# Reading an antibody interface on acyl carrier protein

The starting design was an antibody Fv modelled against acyl carrier protein from Cellvibrionaceae. All structures and binding effects here were computed, and none was measured in an experiment.

Target sequence: MNKDEIYSELKTVLINSFMIEEEDISPEADLYADLDFDSIDAIDLAAKIHSVTGKQLKPEQFKGVRTIGDAVNVIDELLRAG

Starting design: VH: QVQLVQSGAEVKKPGSSVKVSCKASGGSISDGAISWVRQAPGQGLEWMGWIIPFYGLVNYAQKFQGRVIITADESSNTAYMELNSLKSEDTAVYYCAKPIGDDGGSYYSSSLGALAIWGQGTMVTVSS VL: DIVLTQTPLSLPVSLGDQASISCRSSQSLLSERREVLLHWYLQKPGQSPKLLIYKASDRFSGVPDRFSGSGSGTDFTLKISRVEAEDLGVYFCSQGLRPDQITFGAGTKLELK

The two are predicted to dock like this:
């Protein structure tokens, strides 16, 4: 699965499970500042990523994700690791 | 199945602190969340806070903000609740509890309030 | 805070009766993820609370099918089709709509007449 496919799947999750408007979604969008995530929304996203990939985000990866693009990169890393 | 065993009863003086332990067996303390709930004699249930140890994330009920500290120690498989500046109205049974596990796509936000596994409770008596 | 109001506060019964306990919320308990985050517990004297029903209507593992939960939005009901002696105790509803604000109802005592 390449990064474009990961981005497309992540966009679907954000729209359907987090009620984000499609026009607000871009790789540069900040989950917290632009999309109004709180820490509980972030944990819920991390849980969804774990469910889909079978791999749990490490605490340092969790803290490092700010933008949708960051999330795509972390998911790509998780999928490559195994 | 995970089981939660709490430390023994304590008698404390006003102004002091108490630290109650909650040891997990049959599973990891870091799997999901741990909530703390108290019950004064003859009273209802009052949620104090939770921790998600894997991410180091804590939340406290507003009433207890500034007086309660919830921690976890993965190496001993134990969670802790410390309540400071004790008052007589803090006399209660203190419970640790874990929410229901994964039910096939549930979010943390969906399960945190459904407390499935409870410790046996720890009586804390605050008297002069 | 989300306030849960249980009625009745005391419910005298005979064994074999049907029992019905109400929980009303000050606001809707339907989450953004489309789940109804209302839960029911039984606490017997001297014991820890035990989860009976979660998400309004889902029976927790090992809970007899004489227990059923229903409701949506703000009005919820726990029903016991045939009360047995081991069902006596205090029933609490709770909500977890916002994970940083978990609250409980005051309880309904199910007791023998």
């Amino acid at each position: 699965m390449n990064k474009d496919e990961i981005y497309s799947e992540l966009k679907t999750v954000l729209i359907n499970s987090f009620m984000i408007e499609e026009e607000d979604i871009s790789p540069e969008a900040d989950l917290y500042a632009d999309l109004d995530f709180d820490s509980i929304d972030a944990i819920d996203l991390a849980a969804k990523i774990h469910s889909v990939t079978g791999k749990q985000l490490k605490p340092e990866q969790f803290k490092g994700v700010r933008t949708i693009g960051d999330a795509v990169n972390v998911i790509d890393e998780l999928l490559r690791a195994g | 199945q995970v089981q939660l065993v709490q430390s023994g009863a304590e008698v404390k003086k006003p102004g002091s602190s108490v630290k109650v332990s909650c040891k997990a067996s049959g599973g990891s303390i870091s799997d999901g969340a741990i909530s703390w709930v108290r019950q004064a004699p003859g009273q209802g249930l009052e949620w104090m806070g939770w921790i998600i140890p894997f991410y180091g994330l804590v939340n406290y009920a507003q009433k207890f903000q500034g007086r309660v500290i919830i921690t976890a120690d993965e190496s001993s498989n134990t969670a802790y609740m410390e309540l400071n500046s004790l008052k007589s109205e803090d006399t209660a049974v203190y419970y640790c509890a874990k929410p229901i596990g994964d039910d096939g796509g549930s979010y943390y936000s969906s399960s945190l309030g459904a407390l499935a596994i409870w410790g046996q409770g720890t009586m804390v008596t605050v008297s002069s | 805070d989300i306030v849960l109001t249980q009625t009745p506060l005391s419910l005298p019964v005979s064994l074999g009766d049907q029992a019905s306990i109400s929980c009303r919320s000050s606001q809707s308990l339907l989450s953004e993820r489309r789940e109804v985050l209302l839960h029911w517990y039984l606490q017997k004297p001297g014991q820890s609370p035990k989860l009976l029903i979660y998400k309004a209507s889902d029976r927790f593992s090992g809970v007899p099918d004489r227990f059923s939960g229903s409701g949506s939005g703000t009005d919820f009901t726990l029903k016991i089709s045939r009360v047995e002696a081991e069902d006596l105790g205090v029933y609490f509803c709770s909500q977890g709509l916002r994970p940083d604000q978990i609250t409980f109802g005051a309880g309904t005592k199910l007791e023998l007449k």

Numbering runs sequentially along each chain. The Fv sat across the target helix bearing I40, I43 and D44. In VH, CDR-H2 covered target I40 and I43 and reached to P59 and F62, while Y107, Y108 and S109 of CDR-H3 gathered around target D44. VL R33 formed salt bridges with target D41 and D44.

## 1. VH L57->V

VH L57, in CDR-H2, lay against target S39 and I43. With valine there, predicted binding improved, and this variant became the incumbent. V57 touched target I43 and F62, and VH N59 gained a hydrogen bond to target S39. The shorter side chain probably let the loop settle onto this hydrophobic patch.

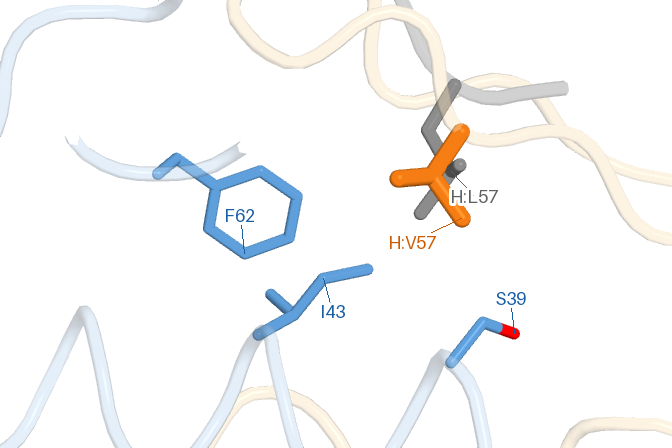
VH L57->V beside target S39, I43 and F62, with the old side chain gray, the new one orange and target residues blue. Throughout, dashed lines are the polar contacts of just the one model drawn; a bond that most other predictions lack is treated as absent in the text.

## 2. VH V57->P

Proline replaced the valine resting on target I43 and F62. The modelled interaction got much weaker. P57 made no lasting contact, the pose shifted, and VH Y55 and N59 lost their hydrogen bonds to the target. Proline's constrained backbone may have distorted the loop.

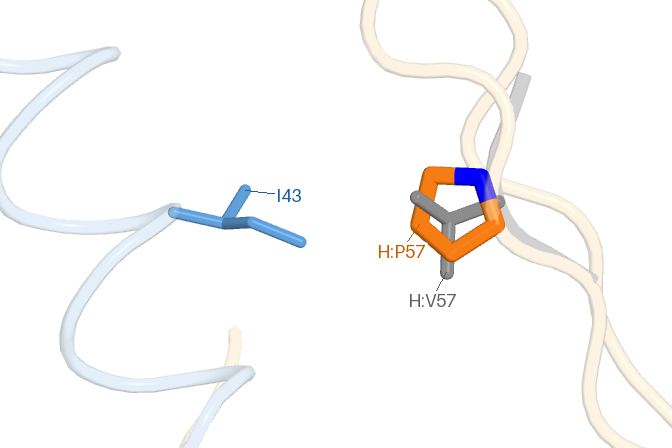
VH V57->P near target I43, with the old binder laid onto the new pose.

## 3. VH Y107->I

VH Y107, in CDR-H3, hydrogen-bonded to target S17 and leaned on D44 and K48. Predicted affinity fell sharply with isoleucine, which kept only the D44 contact. A branched, nonpolar side chain may fit this polar spot poorly, though the contacts do not fully explain so large a drop.

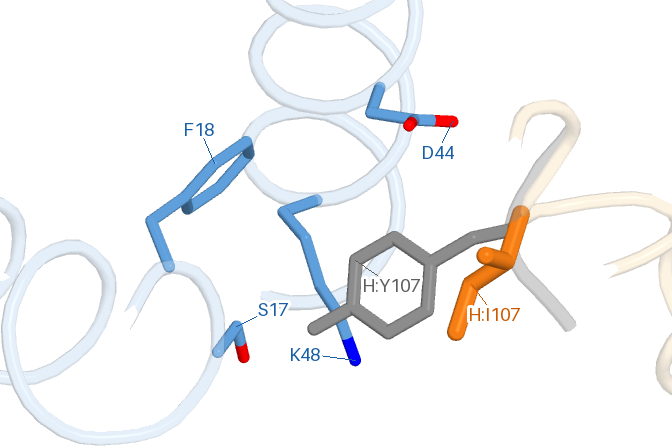
VH Y107->I with target S17, F18, D44 and K48.

## 4. VH A33->L

VH A33, in CDR-H1, had no regular contact with the target. The leucine variant was predicted to bind better and became the incumbent. L33 also stayed off the target, but VH Y108 and S109 now reached target I40, while a few contacts elsewhere lapsed. The extra bulk may have helped position CDR-H3.

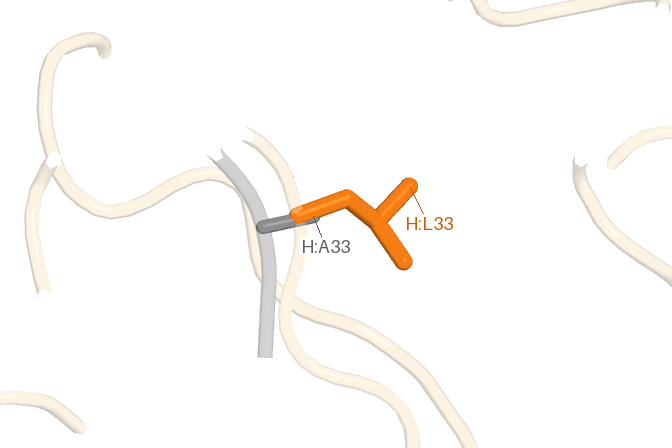
VH A33->L, with no target residue close enough to draw.

## 5. VH Y107->D

In the new incumbent, VH Y107 touched target S17 and D44, still hydrogen-bonding to the serine. Aspartate reduced predicted binding. It put a negative charge close to target D44, so repulsion was a likely cause.

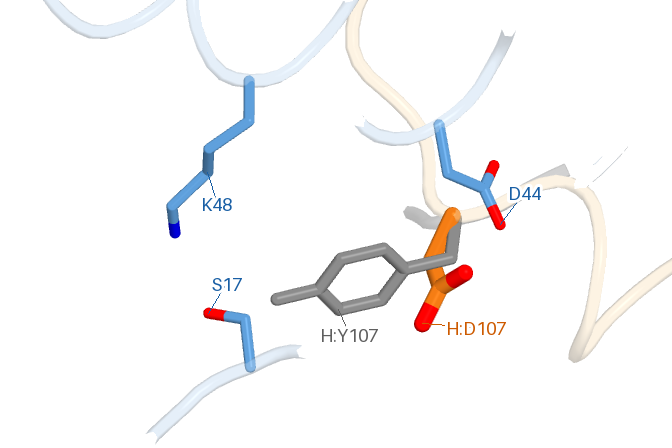
VH Y107->D with target S17, D44 and K48.

## 6. VH I52->V and VL E32->K

VH I52 in CDR-H2 contacted target I43, and VL E32 in CDR-L1 only grazed target M19. Predicted affinity rose with the pair, and both changes were carried forward. V52 kept the I43 contact, K32 formed a salt bridge with target D41, and VH L112 reached target I40. Removing a negative charge near an acidic surface plausibly helped, but neither change was tested separately.

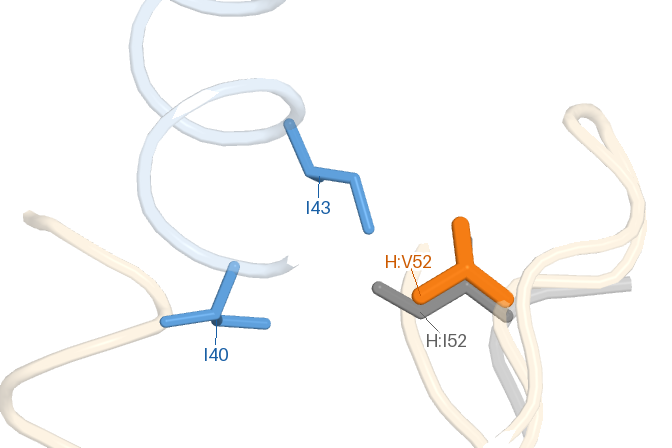
VH I52->V beside target I40 and I43.

## 7. VL L38->R and A56->L

Neither VL L38 in CDR-L1 nor VL A56 in CDR-L2 made steady contact with the target. This variant was predicted to bind far worse. The new residues stayed off the target too, yet VH Y107 lost hold of target S17, and VH S109 of target I40. The larger side chains may have disturbed the packing beneath the loops.

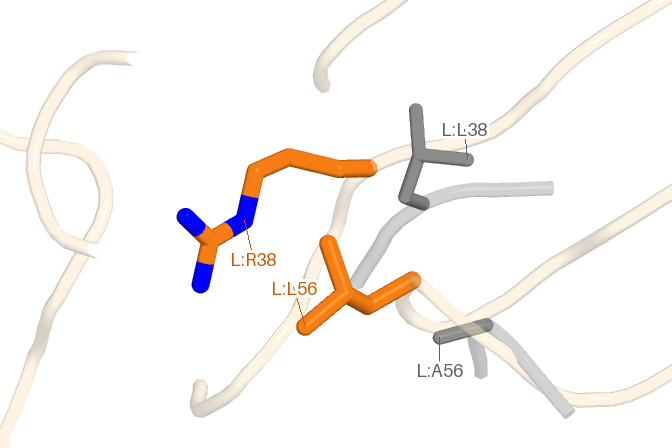
VL L38->R and A56->L, with no target residue near enough to show.

## 8. VH F54->L and Y55->I

In CDR-H2, VH F54 rested on target Q56 and P59. VH Y55 covered target A46, P59 and F62 and hydrogen-bonded to the backbone of target L57. Replacing both greatly reduced predicted binding. L54 kept only Q56, while I55 touched I43 and P59 and lacked the hydrogen bond. Aliphatic side chains seemed poor substitutes for the two rings, though their separate costs were unresolved.

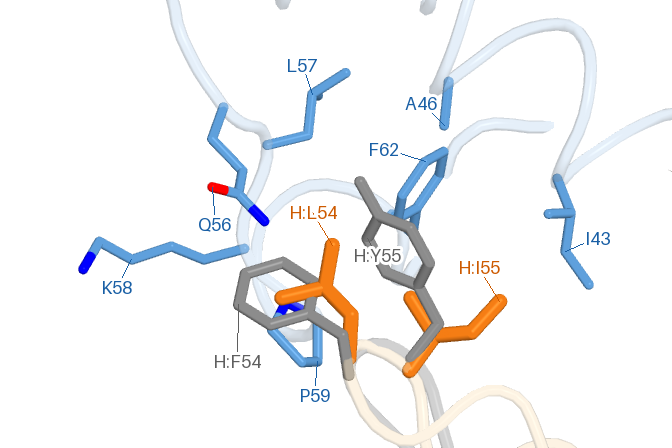
VH F54->L and Y55->I with target I43, A46, Q56, L57, K58, P59 and F62.

## 9. VH V57->L and L112->I

VH V57 sat on target I43 and F62, and VH L112, in CDR-H3, on target I40. The modelled interaction got weaker with these changes. Both new residues kept the same partners, but VH N59 lost its bond to target S39, and VH Y108 and S109 left target I40. That fit the earlier preference for valine, although I112 may have contributed.

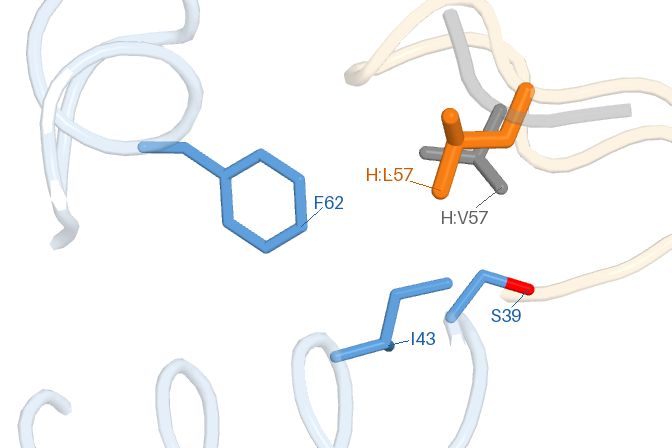
VH V57->L beside target S39, I43 and F62.

## 10. VH Y108->S

The ring of VH Y108 lay on target I40 and I43, and its backbone hydrogen-bonded to target D44. With serine, predicted affinity fell. S108 held no stable contact and was presumably too small to cover the isoleucines. New salt bridges from VL R33 to target D41 and D44 did not make up the difference.

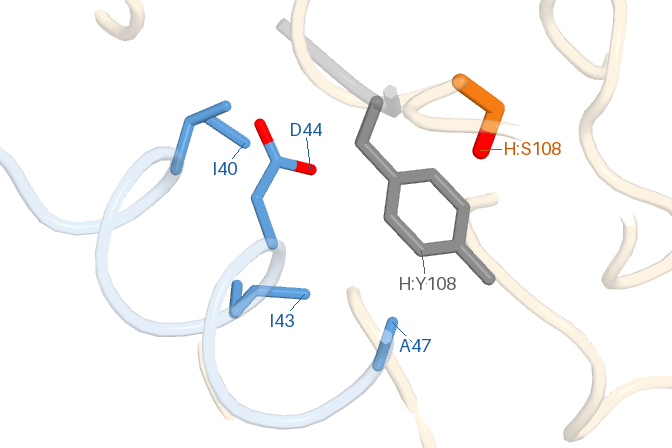
VH Y108->S with target I40, I43, D44 and A47.

## 11. VH V57->W and Y108->H

Both original residues touched target I43, with VH V57 also on F62 and VH Y108 on I40 and D44. Predicted binding was reduced substantially. W57 spread over target S39, A42, I43 and F62, but H108 merely brushed I40 and D44. The pose moved, pulling VH F54 and Y55 off target P59. Tryptophan may have been too bulky, histidine too polar, or both.

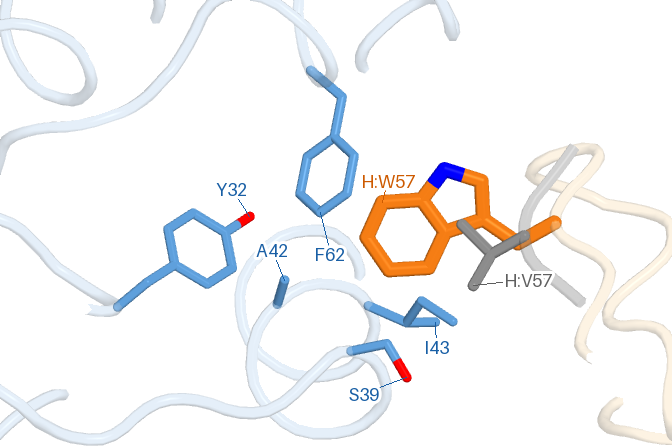
VH V57->W with target Y32, S39, A42, I43 and F62.

## 12. VH Y55->M

This change alone replaced the tyrosine that covered target A46, P59 and F62 and bonded to the target L57 backbone. The modelled interaction became far weaker. M55 touched target I43, A46 and F62, but the hydrogen bond was gone, and VH F54, V57 and N59 each lost a contact. The ring and hydroxyl probably anchored the whole loop.

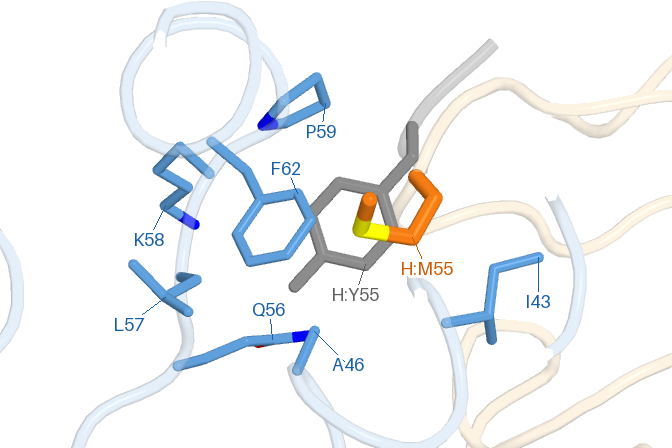
VH Y55->M with target I43, A46, Q56, L57, K58, P59 and F62.

## 13. VL K32->L

Leucine replaced the lysine paired with target D41. Predicted binding was essentially unchanged, and the incumbent stayed. L32 only skimmed target M19, so the salt bridge appeared dispensable. The gain in variant 6 may instead have come from removing the glutamate, from VH V52, or from both.

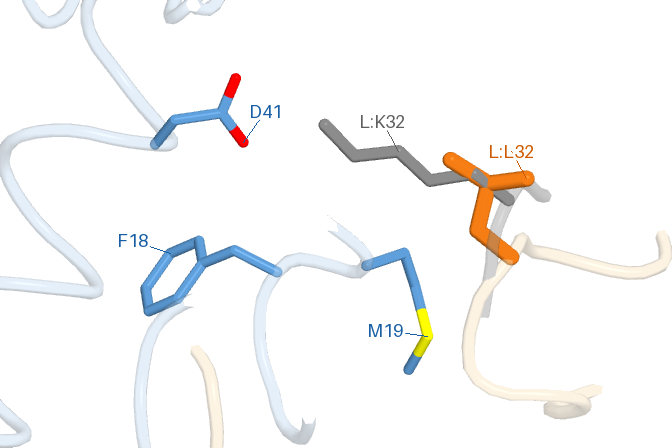
VL K32->L near target F18, M19 and D41.

## 14. VH F54->Y and VL P99->A

VH F54 contacted target Q56 and P59, and VL P99, in CDR-L3, met target D38 and I40. Predicted affinity held about level, and neither change was kept. A99 retained I40. Y54 kept both contacts and took over the bond to the target L57 backbone from VH Y55, apparently an even trade.

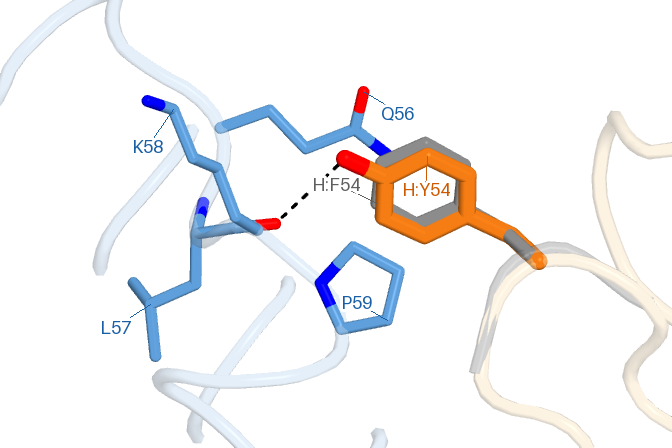
VH F54->Y with target Q56, L57, K58 and P59.

## 15. VH Y107->A and VL R33->L

Both original residues hydrogen-bonded to target S17, VL R33 through the target's backbone, and VH Y107 also touched D44. The variant was predicted to bind about as well as the incumbent, which remained. A107 hardly reached D44, while L33 settled against target F18. That hydrophobic contact may have offset the lost bonds, or alanine may simply have avoided the drawbacks of isoleucine and aspartate.

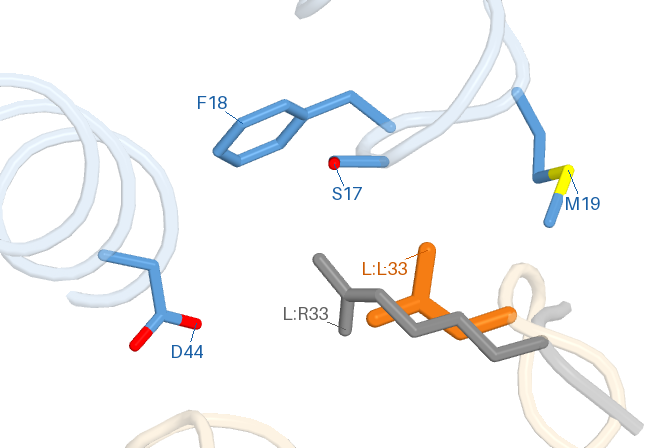
VL R33->L with target S17, F18, M19 and D44.

## What this target wants

The best design was variant 6, carrying VH A33->L, I52->V and L57->V with VL E32->K. It was predicted to bind far better than the start, with a confidently modelled interface.

Final design: VH: QVQLVQSGAEVKKPGSSVKVSCKASGGSISDGLISWVRQAPGQGLEWMGWIVPFYGVVNYAQKFQGRVIITADESSNTAYMELNSLKSEDTAVYYCAKPIGDDGGSYYSSSLGALAIWGQGTMVTVSS VL: DIVLTQTPLSLPVSLGDQASISCRSSQSLLSKRREVLLHWYLQKPGQSPKLLIYKASDRFSGVPDRFSGSGSGTDFTLKISRVEAEDLGVYFCSQGLRPDQITFGAGTKLELK

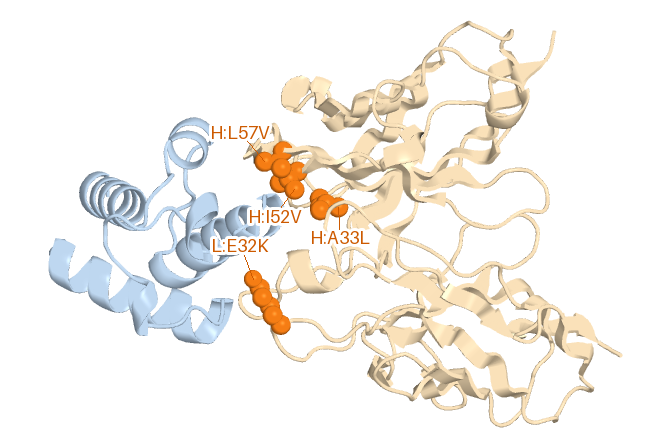
The final complex, with the target pale blue, the binder pale orange and side chains that differ from the start as orange spheres.

The predictions favored hydrophobic cover for target I40, I43, P59 and F62. That meant tyrosine at VH 55, bonded to the target L57 backbone, tyrosine at VH 108, and a compact valine at VH 57. VH 54 accommodated phenylalanine or, in a paired change, tyrosine. Leucine at VH 33 helped without touching the target.

Around acidic target D41 and D44, the best model kept hydrogen bonds from VH Y108 and S109 to D44, while lysine and leucine served about equally at VL 32. Tyrosine suited VH 107, although alanine was tolerated alongside VL L33.

The predictions argued against aspartate or isoleucine at VH 107, proline at VH 57, removing the ring at VH 55 or 108, and enlarging VL 38 and 56 together.